# A nanobody against a helical site on a U3 snoRNA-associated protein

A methionine stands out on this mostly helical site, a flexible, nonpolar side chain set among lysines and arginines. It belongs to a U3 small nucleolar RNA-associated protein 6 N-terminal domain-containing protein from Spiruromorpha, of which the sequence shown may be one domain. All structures and binding effects here are computed rather than measured, and they may be mistaken.

Target: MSEFVEEDIEGLLPVFETLKDVQLLSPTEIDAFVKRCQFFEYLLQKPRKDPSSFKGYTDYLGSIMKLVRMRRKRLNYRLREDEIEGKIIIKVANLLRQFVNDFRGGQSFGLI

Starting nanobody: EVQLVESGGGLVQAGGSLRLSCVASGIDISNRPLAWYRQPPGNERDWVATIDKYDTDYADSVKGRFTVSRDNAKNTLYLQMNSLEPEDTATYYCWDIISTIWGQGTLVTVSS

Folding the sequences together gives this model.
Amino acid sequence: MSEFVEEDIEGLLPVFETLKDVQLLSPTEIDAFVKRCQFFEYLLQKPRKDPSSFKGYTDYLGSIMKLVRMRRKRLNYRLREDEIEGKIIIKVANLLRQFVNDFRGGQSFGLI
Amino acid sequence: EVQLVESGGGLVQAGGSLRLSCVASGIDISNRPLAWYRQPPGNERDWVATIDKYDTDYADSVKGRFTVSRDNAKNTLYLQMNSLEPEDTATYYCWDIISTIWGQGTLVTVSS
């Protein structure tokens, strides 16, 4: 696995650790979450990446968000939303910016 | 290998009902987080519902009309759709959140 794939999920590392701490997801669910994020990050590294990989990744993160919200309701746990949902929302926003830069803009603002 | 196969779609009059099935193989759906999504013609996929080991949550547009359930003995997820409206017309997909596997979809058409 490339060193860059590991760094690309850096914004989610605190989310994985917080989820372990608060036990809103089971260890199996957290492991799957980590592995799926690593897989999507790998897909987004490819030179000829498919735009659908961005949608797949953001859809997945949205599904995790819904699962977390359901677990909070069931377990009556309302704390640390900025550490979990907040960081997932930031990751989604970053993915959308990356998508625009890669496929919609053609060039970065402030460059040539 | 995880496979999900949706069935039960078809043409129905507004106000009618349908039950969709999603038969799983390669996983045990008991207690597993699963979701229903739908894709209206020419539009993006929209979240419909998520079920986990504790509870089920629904999109506001379907709440009170749609019910998710599962039959663990048949390894099957259901979506009971009542009071159908033309805007419910879509291809409906089941989604395994853990493996990120989609089914092939089943088309529901609601005529006025």

Numbering is sequential along each chain and follows no antibody scheme. The nanobody's CDR2 loop initially covers that methionine, target Met70, while CDR1 touches target Leu67 and CDR3 reaches toward target Arg36 and Tyr60. Each candidate makes one substitution in the working design, the best so far, and is compared with it.

## The CDR2 and CDR3 loops

What happens when binder Asp57, in CDR2, changes to Gly?

Prediction: Computed binding goes down sharply. Aspartate rests against target Met70, whereas the glycine candidate has no reliable pose. Losing the side chain removes both packing and a negative charge beside a basic helix, and either could matter.

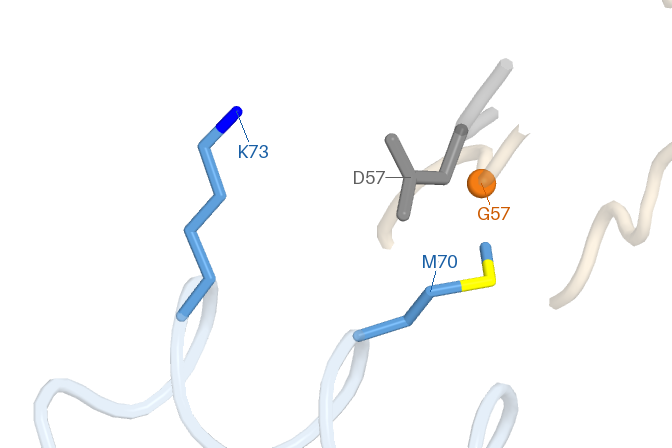
Asp57 to Gly near target Met70 and Lys73, with the old side chain gray, the new residue orange and target residues blue. Only one of the repeated predictions is pictured each time, with dashes for its possible hydrogen bonds; a bond that most other predictions lack is treated as absent in the text.

How does Ser99 to Asn, in the binder's CDR3, fare?

Prediction: This candidate is a far poorer predicted binder. Serine only grazes target Arg36, and with asparagine the complex cannot be placed with confidence. So faint a contact does not explain the loss.

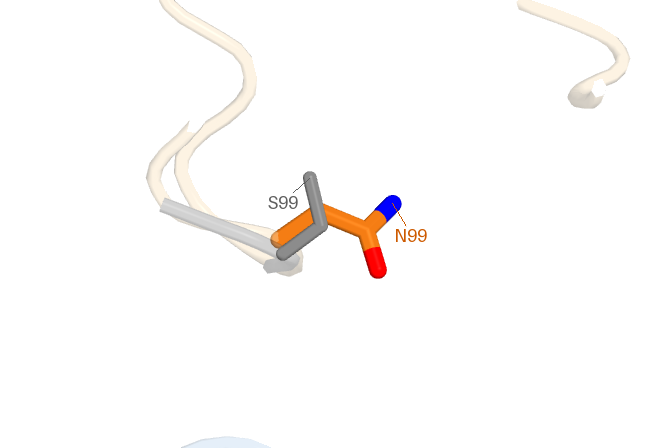
Ser99 to Asn, with no target residue near enough to draw.

What about its neighbor, Ile98 to Leu?

Prediction: The substitution is predicted to strengthen binding. Both side chains lie against target Glu29 and Ala32, so the partners are unchanged. Leucine branches farther from the backbone and may fit this helix surface more comfortably. Leu98 enters the working design.

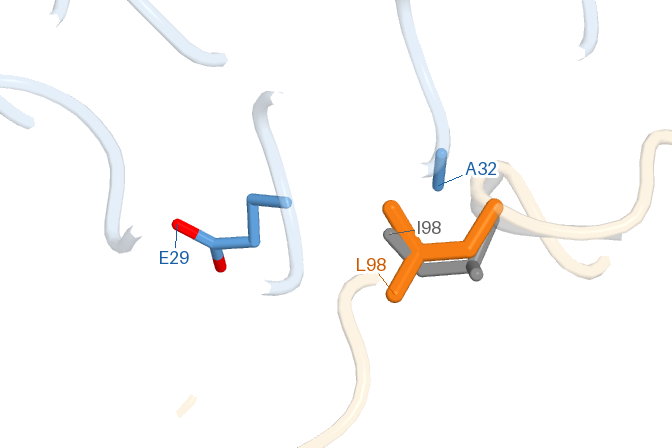
Ile98 to Leu beside target Glu29 and Ala32.

## The aspartates of CDR2

What follows from changing binder Asp57 to Ala?

Prediction: Computed binding falls steeply. Where aspartate meets target Met70, alanine gives no dependable pose. Since alanine lacks glycine's unusual flexibility, the two results together point toward the missing carboxylate or its reach.

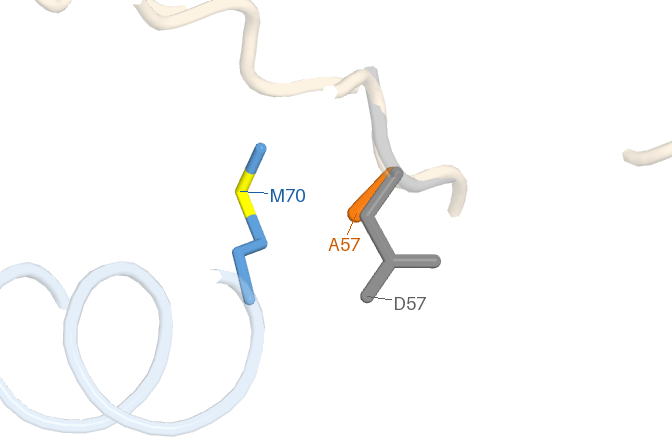
Asp57 to Ala, laid onto the earlier pose, with target Met70.

What is the effect of binder Asp52 to Trp?

Prediction: It is predicted to be very harmful. Asp52 lies against target Leu67 and Met70 and forms a salt bridge with Arg71, while the tryptophan candidate finds no convincing pose. An indole ring cannot replace that ion pair and may also crowd the helix.

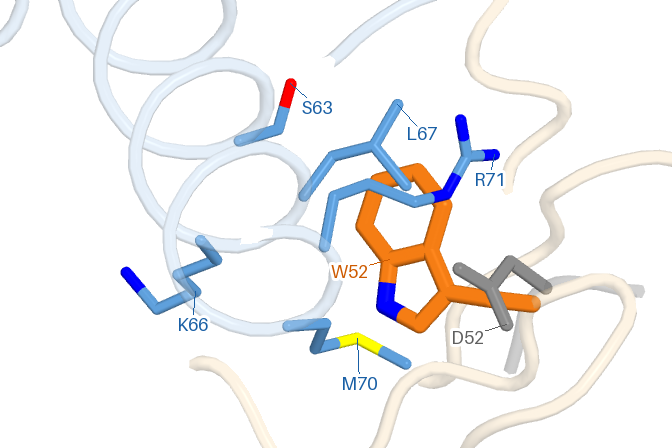
Asp52 to Trp, laid onto the earlier pose, with target Ser63, Lys66, Leu67, Met70 and Arg71.

And Asp52 to Gln?

Prediction: This too is a much poorer predicted binder, with an uncertain pose. Glutamine is polar and far smaller than tryptophan, so ring bulk cannot account for both losses. Each gives up the charge that pairs with target Arg71.

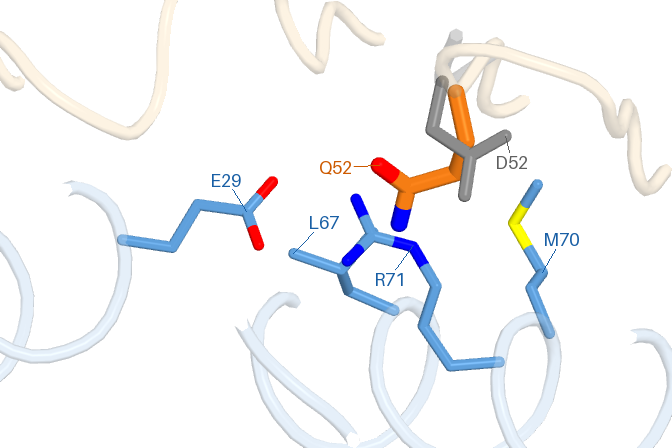
Asp52 to Gln, laid onto the earlier pose, with target Glu29, Leu67, Met70 and Arg71.

How does the design respond to Asp55 to Asn?

Prediction: The substitution is predicted to weaken binding greatly. Binder Asp55 only brushes target Met70 and Arg74, yet its neutral look-alike yields no trustworthy pose. Direct contacts explain little here. The charge may attract the basic helix from a distance or help shape the loop.

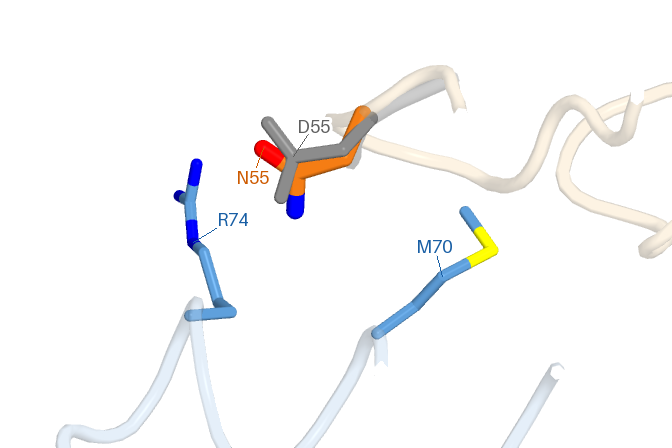
Asp55 to Asn, laid onto the earlier pose, with target Met70 and Arg74.

What does Asp57 to Glu do?

Prediction: Computed binding goes up. Glutamate keeps the contact with target Met70 and adds a salt bridge to Lys73. Its extra methylene probably brings the carboxylate within reach of the lysine, something neither glycine nor alanine can offer. The working design now carries Glu57 and Leu98.

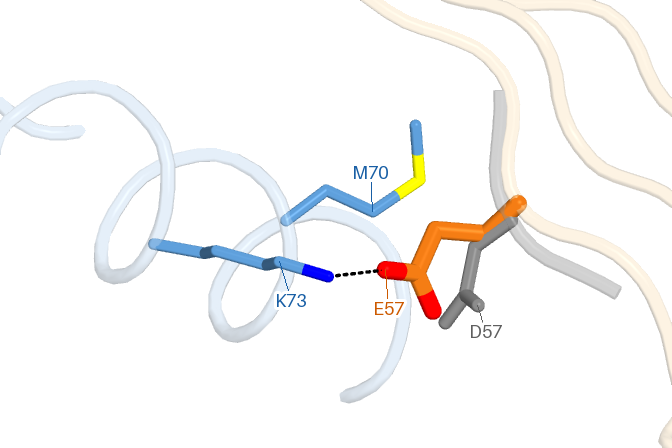
Asp57 to Glu beside target Met70 and Lys73.

## Around target Arg36 and Leu67

How does binder Ser99 to Asn fare with Glu57 and Leu98 present?

Prediction: Again it is predicted to be very harmful. This time there is a pose, in which serine's glancing contact with target Arg36 becomes a backbone hydrogen bond and binder Ile97 gains contact with target Ser63. These additions leave the loss unexplained, and they show that more contacts need not mean a better design.

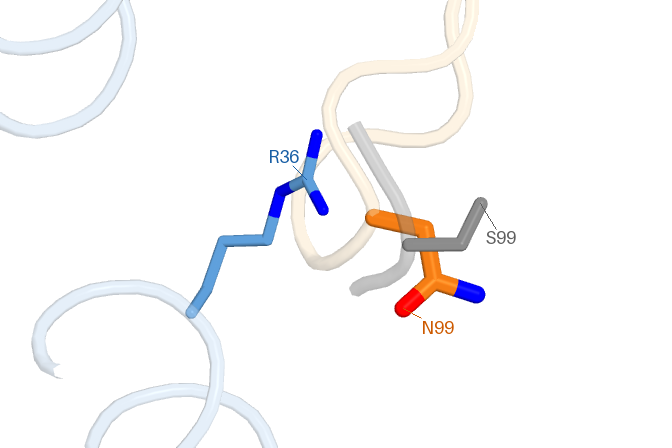
Ser99 to Asn beside target Arg36.

What comes of binder Asp52 to Ser?

Prediction: Computed binding drops a long way. Aspartate now touches target Leu67, Met70 and Arg71 and keeps its salt bridge, while serine produces no credible pose. Large, medium and small neutral replacements all fare badly, which suggests that the charge is essential. Asp52 stays.

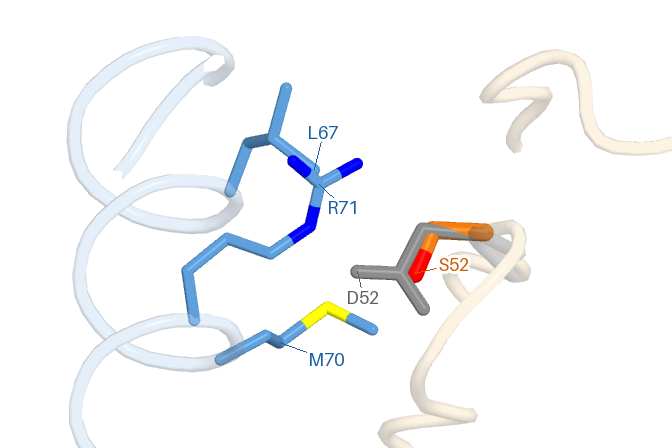
Asp52 to Ser, laid onto the earlier pose, with target Leu67, Met70 and Arg71.

What happens in CDR1 with Pro33 to Val?

Prediction: The candidate is a far poorer predicted binder. Valine touches target Leu67 just as proline does, but contacts shift elsewhere. Binder Tyr37 gains a hydrogen bond to target Ser63, Ile97 meets the same serine, and Glu57 packs more against Lys73. Meanwhile binder Asp52, Tyr54 and Thr100 lose their packing against target Leu67, Arg71 and Phe40, respectively. Proline's rigid ring may hold the loops in register.

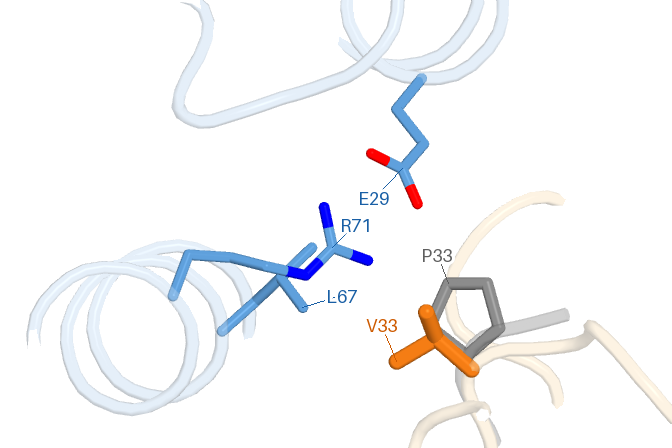
Pro33 to Val with target Glu29, Leu67 and Arg71.

How does Thr100 to Asp, in CDR3, turn out?

Prediction: It is predicted to weaken binding. Threonine hydrogen-bonds to target Arg36 and nestles against Arg36, Phe40 and Tyr60. Aspartate turns the hydrogen bond into a salt bridge and still touches Tyr60, but loses Phe40. The ion pair apparently fails to repay the lost packing and the cost of placing a charge beside aromatic rings.

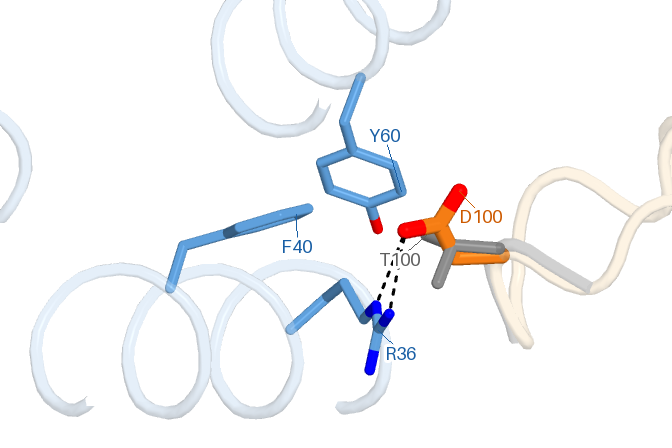
Thr100 to Asp with target Arg36, Phe40 and Tyr60.

## Along the helix of target Met70

What is the result of binder Tyr54 to Arg, in CDR2?

Prediction: Computed binding goes down. Tyrosine lies against target Arg71 and Arg74, whereas arginine holds no lasting contact. Binder Asp52 gains a salt bridge to target Arg74 but loses Met70, and binder Leu98 leaves target Ala32. An aromatic ring suits arginine neighbors, which probably repel another positive charge.

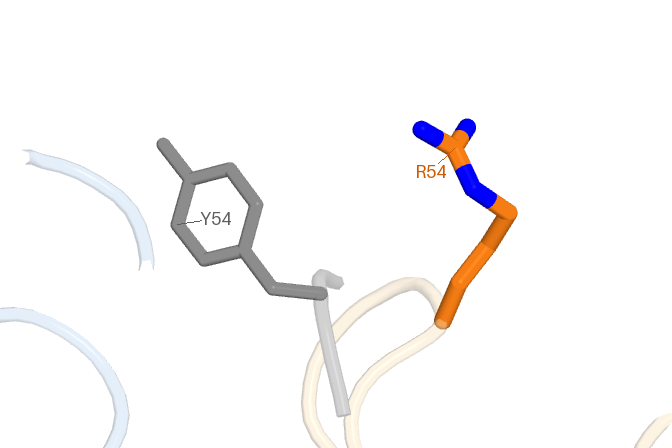
Tyr54 to Arg, with the old binder laid onto the new pose and no target residue near enough to draw.

What about binder Thr56 to Met?

Prediction: The substitution is predicted to be harmful. Both residues merely skim target Met70, so the longer side chain adds no real packing. Binder Tyr54 also slips off target Arg71, and binder Thr100 off target Phe40, perhaps because the loop settles differently.

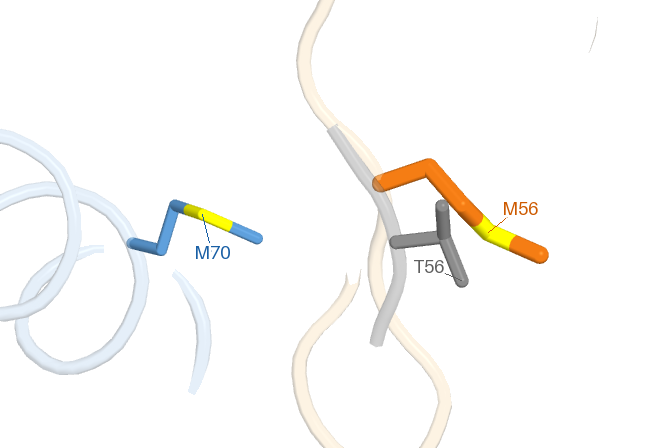
Thr56 to Met near target Met70.

What follows from binder Glu57 to Arg?

Prediction: This is a much poorer predicted binder. Glutamate contacts target Met70 and pairs with Lys73, while arginine leaves the pose in doubt. Like charges would now face each other, and of the residues tried here only the acids support a confident complex. Glu57 remains.

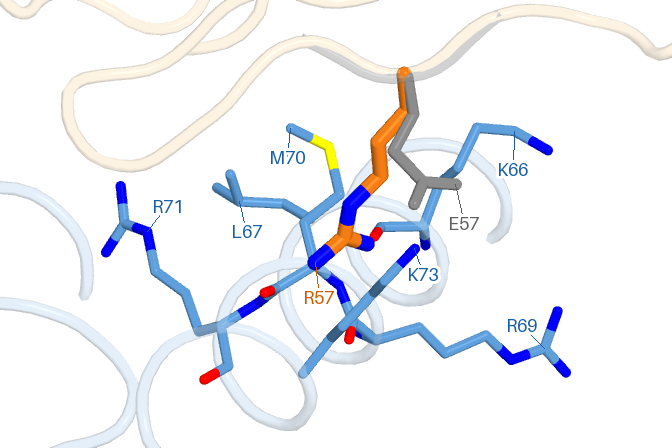
Glu57 to Arg, laid onto the earlier pose, with target Lys66, Leu67, Arg69, Met70, Arg71 and Lys73.

## Beside target Tyr60 and Ser63

What does binder Trp95 to Tyr, at the base of CDR3, do?

Prediction: It is predicted to be helpful. Tryptophan presses against target Tyr60 and Ser63, while tyrosine scarcely reaches them and binder Ile97 gains contact with Ser63. The smaller ring may let the loop settle, though the contacts alone do not establish why. Tyr95 joins the working design.

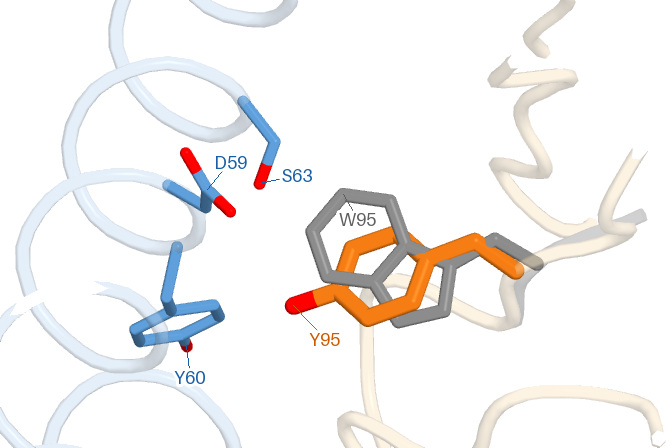
Trp95 to Tyr with target Asp59, Tyr60 and Ser63.

## What the target asks of a binder

The best design combines Asp57 to Glu, Trp95 to Tyr and Ile98 to Leu. It is a far better predicted binder than the starting nanobody, and its modelled interface is confident.

Final nanobody: EVQLVESGGGLVQAGGSLRLSCVASGIDISNRPLAWYRQPPGNERDWVATIDKYDTEYADSVKGRFTVSRDNAKNTLYLQMNSLEPEDTATYYCYDILSTIWGQGTLVTVSS

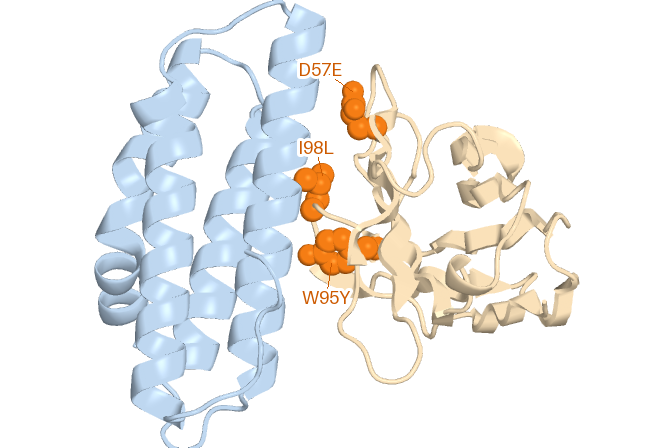
The final complex, with the target pale blue, the binder pale orange and the side chains that differ from the start as orange spheres.

The predictions favor an acidic CDR2 facing the basic helix around target Met70. Binder Asp52 pairs with target Arg71, Glu57 reaches Lys73, and Asp55 is best kept despite its faint contact. They also favor the ring of binder Tyr54 against target Arg71 and Arg74, and rigid Pro33 over Leu67. Binder Trp47 and Thr50 touch target Lys66 and Met70, but their alternatives are untested.

In CDR3 the predictions favor uncharged side chains of well-matched size: leucine at 98 against target Glu29 and Ala32, threonine at 100 among Arg36, Phe40 and Tyr60, and tyrosine at 95, with Ile97 resting on target Ser63.

They disfavor removing the CDR2 acids, putting arginine at binder positions 54 or 57, and enlarging Thr56 to methionine or Ser99 to asparagine. Even a new salt bridge, as with aspartate at 100, can come with weaker predicted binding when existing packing is lost.